Antibody recognition of a DUF493 domain-containing protein

The antibody Fv in this study covers a mixed surface on a DUF493 domain-containing protein from Sphingobacteriaceae. Hydrophobic side chains from the strands and C-terminal tail form a patch bordered by lysines and serines, with an acidic N-terminal stretch alongside.

Target sequence: MSELNNNINIEDIQDGDNNKDFYTNFREKLIAVEKFPSLYKFKFIVKADLEKIAQVKQVFTHASTKYAEKESSGGKYKSITVETFVNNADEVIDYYKEVSKIESVIML

Starting Fv: VH: EVQLVQSGAEVKKPGESLKISCKGSGYKFTDFKIGWVRQMPGKGLEWMGIIRPKSSYTRYSPSFQGQVTISADKSITTAYLQWSSLKASDTAMYYCARTRRSSFRGLSYWGQGTLVTVSS VL: DIVMTQTPLSSPVTLGQPASISCRSSQSWEDDFGALFLSWLQQRPGQPPRLLIYKNSNRASGVPDRFSGSGAGTDFTLKISRVEAEDVGVYYCMQFFLYEATFGGGTKVEIK

Binder residues are marked HC (heavy chain) or LC (light chain), and unmarked residues belong to the target. Numbering is sequential along each chain. All structures are computed, and each substitution's effect is inferred from the predicted interface rather than measured. Every round starts from the parent, the best design so far.

1. HC serine 102 to glutamine improves predicted binding. The serine lies against Glu11 and hydrogen bonds to Asp15, whereas the longer glutamine reaches Ile106 and Met107 and bonds to the Met107 backbone. HC Ser55 and HC Tyr57 also engage Glu103. These gains apparently outweigh a lost salt bridge between HC Arg100 and Asp15, and the glutamine is kept.

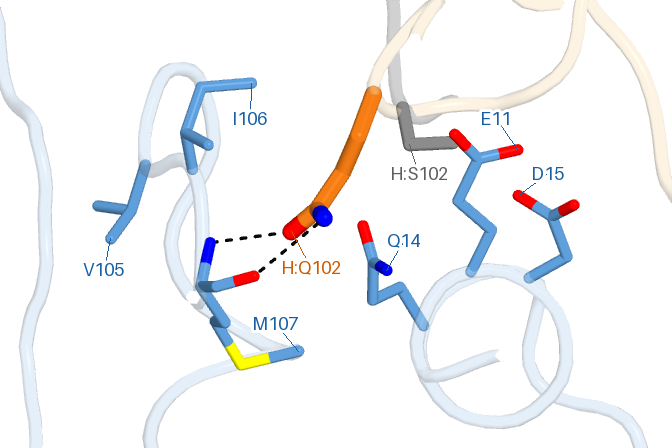
HC serine 102 (gray) to glutamine (orange), with target Glu11, Asp15, Ile106 and Met107 in blue. The close-ups each come from a single predicted structure, whose polar contacts are dashed; the description keeps to bonds found in a majority of the models.

2. LC phenylalanine 37 to tyrosine makes the modelled interaction much weaker. The phenylalanine rests on Ile45 and Ile106, where an added hydroxyl may be costly to bury. The variant cannot be placed reliably, so this remains a guess. The parent stands.

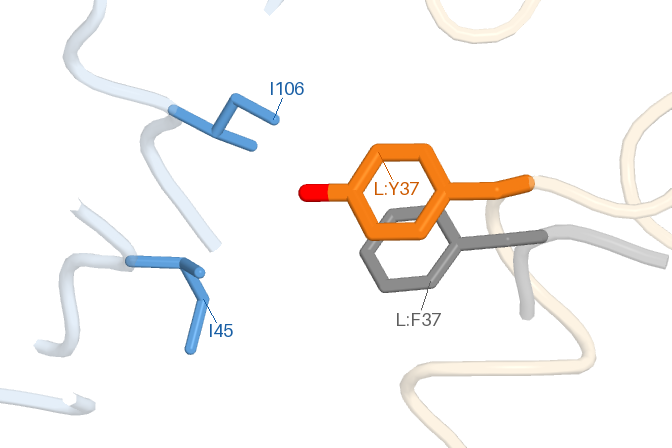
LC phenylalanine 37 to tyrosine, beside target Ile45 and Ile106.

3. HC aspartate 31 to asparagine, with HC phenylalanine 104 to histidine, reduces predicted binding. The asparagine gains contact with Gln14, while the histidine keeps Glu11 but loses Ile106 and Leu108. A more polar ring probably suits the hydrophobic tail less well, although the two effects are not separated. Neither substitution is kept.

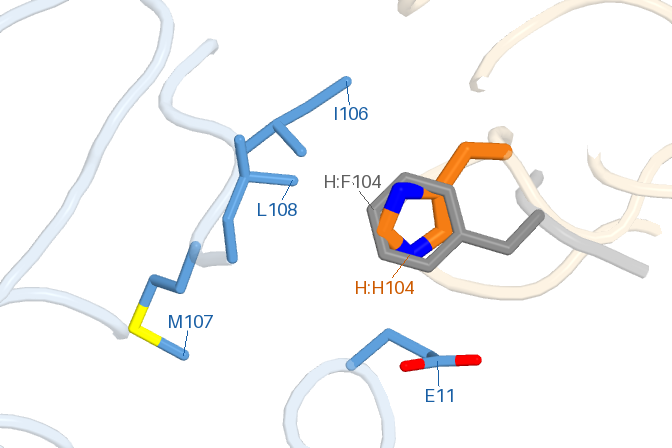
HC phenylalanine 104 to histidine, with target Glu11, Ile106 and Leu108.

4. With HC lysine 54 to asparagine and LC phenylalanine 37 to tryptophan, the modelled interaction gets weaker. In the parent, the lysine bonds to the Asp15 backbone and the phenylalanine sits on the hydrophobic patch. Tryptophan may be too bulky there, but no dependable arrangement emerges to test this, and both are dropped.

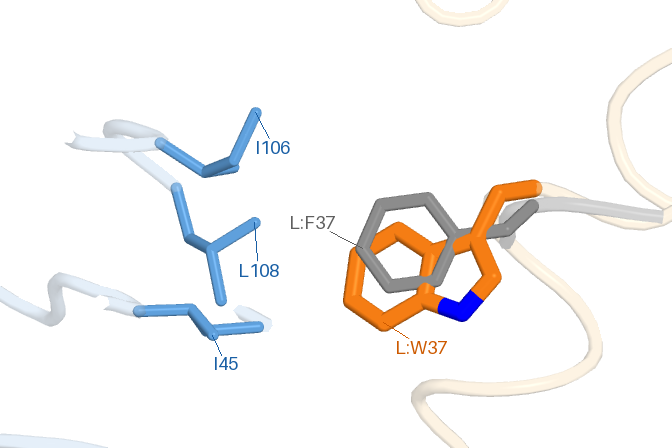
LC phenylalanine 37 to tryptophan, overlaid on the parent's pose, near target Ile45, Ile106 and Leu108.

5. HC aspartate 31 to serine leaves predicted binding essentially unchanged. The aspartate only grazes Asp15 and Asp17, and the serine is similarly peripheral. The bond from HC Lys54 to Asp15 and the salt bridge from LC Glu30 to Lys70 disappear at no evident cost. The parent is retained.

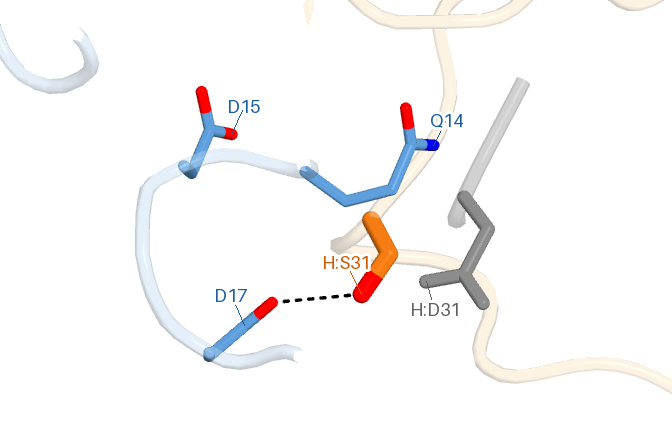
HC aspartate 31 to serine, near target Gln14, Asp15 and Asp17.

6. HC lysine 28 to threonine and HC phenylalanine 104 to asparagine together reduce predicted binding. The lysine has no lasting contact, so suspicion falls on removing the ring that covers Ile106 and Leu108. That agrees with round 3, though the variant's placement is too uncertain to confirm it. Both are discarded.

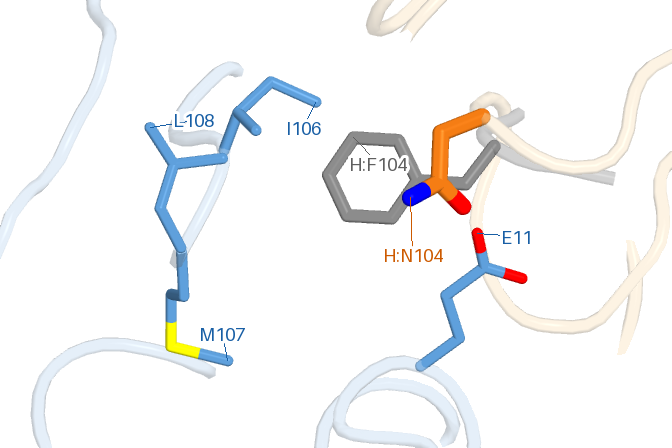
HC phenylalanine 104 to asparagine, overlaid on the parent's pose, with target Glu11, Ile106 and Leu108.

7. LC tryptophan 29 to phenylalanine, with LC tyrosine 99 to aspartate, makes the modelled interaction stronger. The smaller ring gives up contacts with Ile45, Ser72 and Tyr77. The aspartate hydrogen bonds to Ser104, replacing the tyrosine's bonds to Glu103 and the Ser104 backbone. Nearby, HC Tyr57 gains a bond to Ser104 and LC Leu98 meets Val46. Smaller side chains may let these neighbours settle, but neither substitution can be credited alone. Both carry forward.

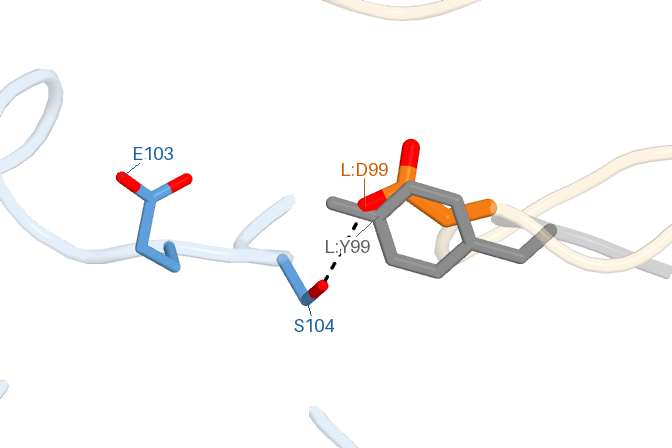
LC tyrosine 99 to aspartate, beside target Glu103 and Ser104.

8. LC aspartate 32 to serine reduces predicted binding. Neither side chain touches the target consistently, so direct contacts do not explain the result. The cost may be indirect, since LC Glu30 loses its salt bridge to Lys43 and its hydrogen bond to Ser79. The aspartate stays.

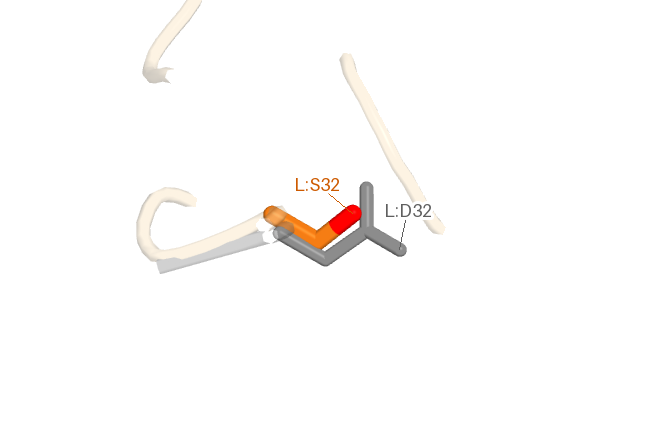
LC aspartate 32 to serine, with no target residue close enough to be drawn.

9. Combining HC glutamine 102 to serine with LC phenylalanine 37 to tyrosine weakens the modelled interaction. The binder shifts, and the serine returns to Glu11 and Asp15, forfeiting the Met107 backbone bond. The tyrosine bonds to Glu11 and keeps Ile106 but leaves Ile45. Rounds 1 and 2 suggest that either could contribute, and neither is adopted.

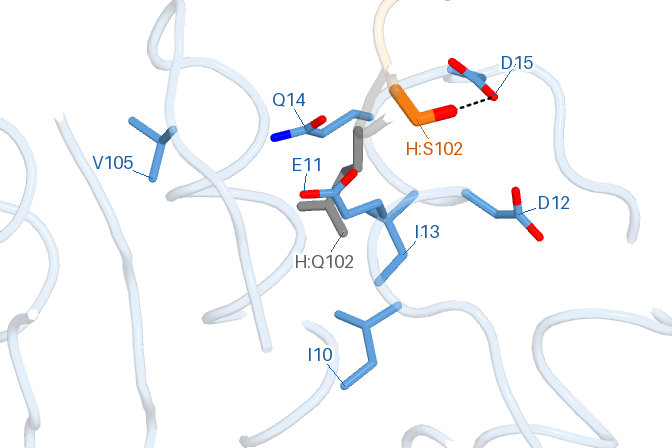
HC glutamine 102 to serine, with target Ile10 through Asp15 and Val105.

10. After HC tyrosine 57 to phenylalanine, predicted binding is about the same. The ring still lies against Glu103, but the hydrogen bond to Ser104 goes with the hydroxyl, suggesting that this bond adds little. The parent keeps its tyrosine.

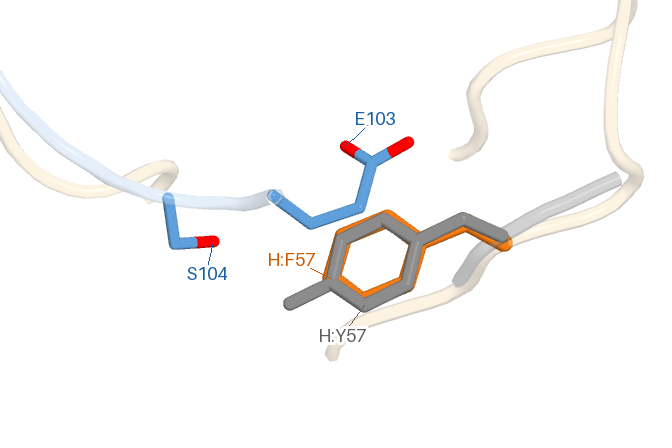
HC tyrosine 57 to phenylalanine, beside target Glu103 and Ser104.

11. LC glutamate 30 to serine and LC phenylalanine 97 to leucine leave the modelled interaction much as it was. The serine gives up salt bridges to Lys43 and Lys70 and a bond to Ser79, while the leucine keeps Tyr77 but loses Ile106. New contacts from LC Ser28 to Ser73 and from LC Phe29 to Ser72 may compensate. The pair is not carried forward.

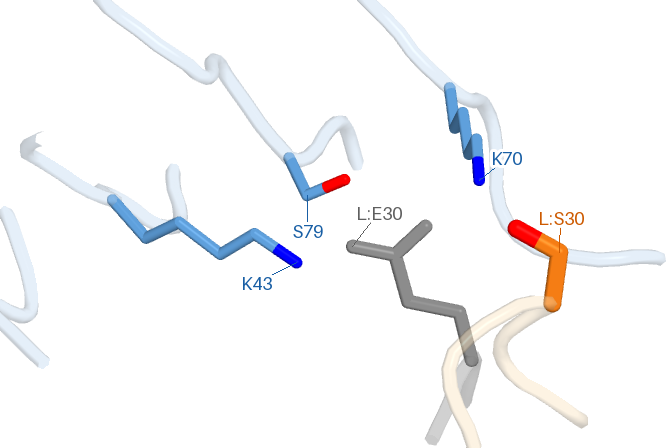
LC glutamate 30 to serine, with target Lys43, Lys70 and Ser79.

12. HC arginine 52 to glycine, with HC tyrosine 57 to arginine, reduces predicted binding. Glycine removes salt bridges to both Asp15 and Glu103. The new arginine pairs with Glu103 but also approaches the target's Lys52, so the relocated charge seems an imperfect replacement. The parent stands.

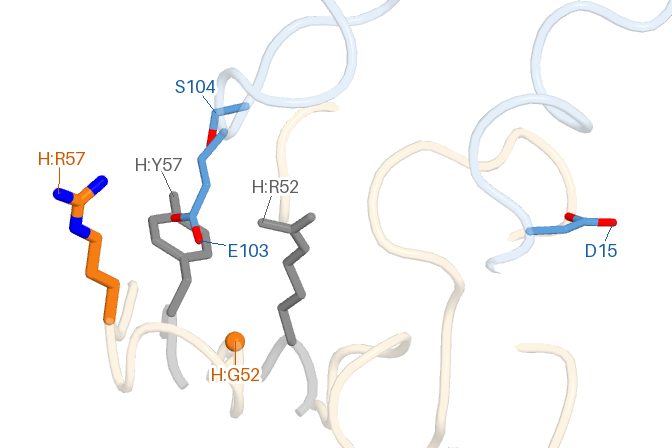
HC tyrosine 57 to arginine and HC arginine 52 to glycine, with target Asp15, Glu103 and Ser104.

13. With HC glutamine 102 to valine and LC leucine 98 to tryptophan, the modelled interaction gets far weaker. Valine, whose side chain cannot hydrogen bond, leaves Ile106 and Met107 for Ile10 and Phe22. The tryptophan adds Lys47 and Ser104 to the leucine's contacts, but the binder moves and HC Arg52 loses Asp15. Either the missing amide or the extra bulk could be responsible, and both substitutions are dropped.

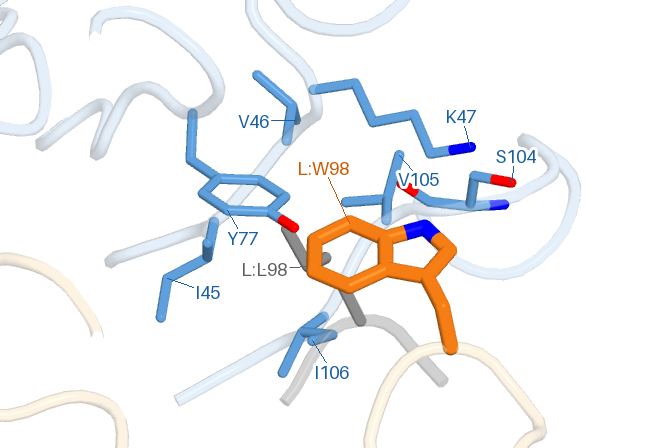
LC leucine 98 to tryptophan, among target Ile45, Val46, Lys47, Tyr77, Ser104 and Ile106.

14. HC leucine 107 to phenylalanine and LC alanine 35 to valine together improve predicted binding. Valine reaches Leu108, making a hydrophobic contact that alanine lacks. HC position 107 has no persistent target contact before or after, so any effect there is presumably indirect. The binder repositions: HC Arg52 trades Asp15 for the Ser100 backbone, HC Arg100 meets Asp15, and HC Arg98 bonds to the Asp17 backbone. Both substitutions are kept, their separate contributions unknown.

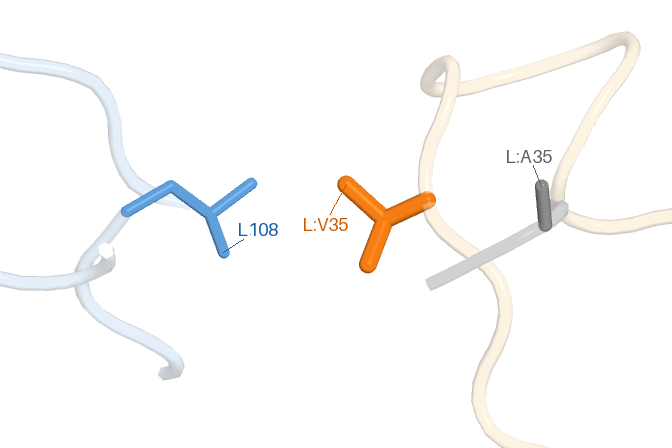
LC alanine 35 to valine, beside target Leu108.

15. LC aspartate 32 to serine, repeated on the new parent, greatly reduces predicted binding. Unlike in round 8, the aspartate now lies against Ser72, bonds through its backbone to Lys70, and bonds to both the side chain and backbone of Ser73. Serine merely brushes Ile45, and the binder shifts. Losing this network plausibly explains the larger penalty, and the aspartate stays.

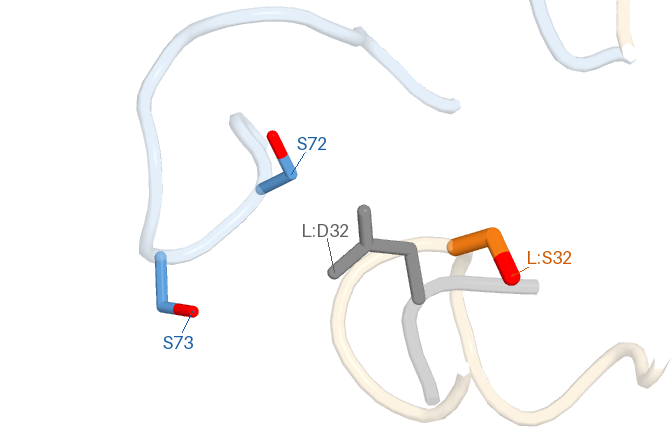
LC aspartate 32 to serine, with target Ser72 and Ser73.

16. HC tyrosine 109 to methionine, with LC leucine 98 to isoleucine, makes the modelled interaction much weaker. Methionine loses the ring's contact with Asp17. Isoleucine, branched closer to the backbone, gains Ser104 but loses Lys47 and Val105. The binder also moves, separating HC Tyr57 from Glu103. Either change of shape could be the cause, and neither is kept.

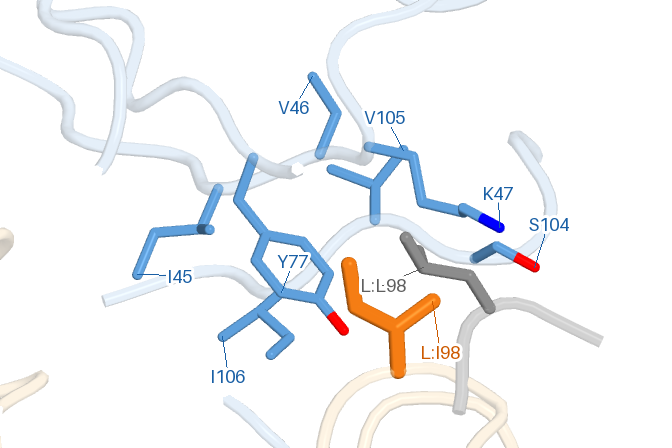
LC leucine 98 to isoleucine, among target Val46, Lys47, Tyr77, Ser104, Val105 and Ile106.

17. LC glutamine 27 to isoleucine and LC aspartate 32 to histidine sharply reduce predicted binding. The glutamine only skims Tyr77, while the isoleucine rests on Ser73. Histidine keeps Ser72 but loses the hydrogen bonds to Lys70 and Ser73, and the binder shifts. Round 15 points to the missing aspartate as the likelier cause. The parent is retained.

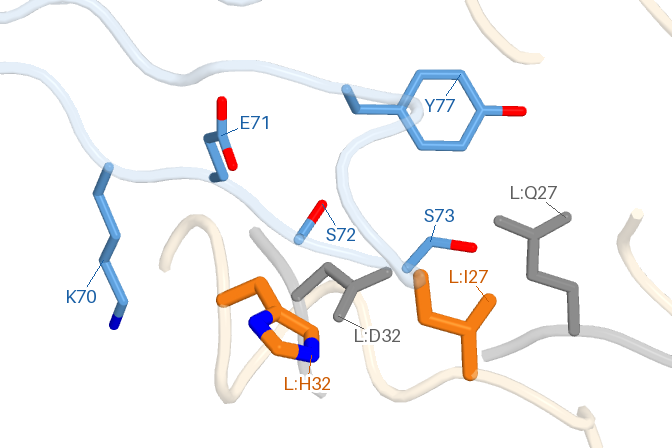
LC aspartate 32 to histidine and LC glutamine 27 to isoleucine, with target Lys70, Ser72, Ser73 and Tyr77.

The best design comes from round 14 and carries HC Gln102, HC Phe107, LC Phe29, LC Val35 and LC Asp99. Its predicted binding is greatly improved over the start, although the modelled interface is only moderately certain.

Final Fv: VH: EVQLVQSGAEVKKPGESLKISCKGSGYKFTDFKIGWVRQMPGKGLEWMGIIRPKSSYTRYSPSFQGQVTISADKSITTAYLQWSSLKASDTAMYYCARTRRQSFRGFSYWGQGTLVTVSS VL: DIVMTQTPLSSPVTLGQPASISCRSSQSFEDDFGVLFLSWLQQRPGQPPRLLIYKNSNRASGVPDRFSGSGAGTDFTLKISRVEAEDVGVYYCMQFFLDEATFGGGTKVEIK

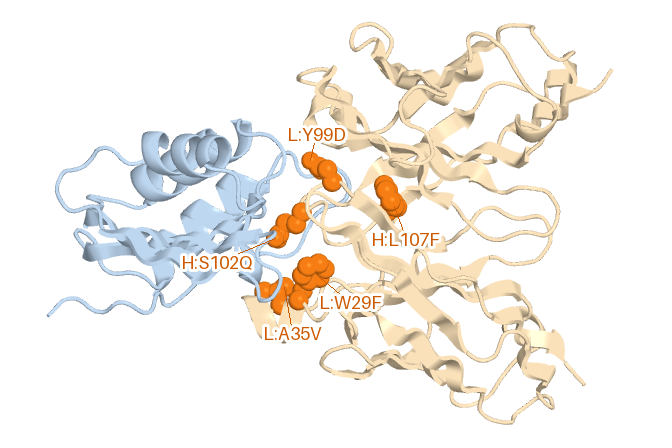
The final complex, with the target pale blue, the binder pale orange and side chains that differ from the start as orange spheres.

The predictions favor hydrophobic cover over Ile45, Tyr77, Ile106 and Leu108, supplied by HC Phe104, LC Phe33, LC Val35, LC Phe37, LC Phe97 and LC Leu98. Around this core they favor matched polar groups: HC Arg52 at Glu103, HC Arg100, HC Arg105 and LC Lys55 at the acidic stretch, and LC Asp32 at Ser73. Glutamine is preferred at HC position 102, though its contacts with the tail are not evident in the final pose.

They argue most directly against tyrosine at LC position 37 and serine at LC position 32. Paired substitutions also caution against polar residues at HC position 104, a bulkier or differently branched side chain at LC position 98, and removing HC Arg52 or HC Tyr109. HC Asp31, the hydroxyl of HC Tyr57 and the charge of LC Glu30 appear dispensable in the parents tested, but a residue's importance can change when the binder shifts.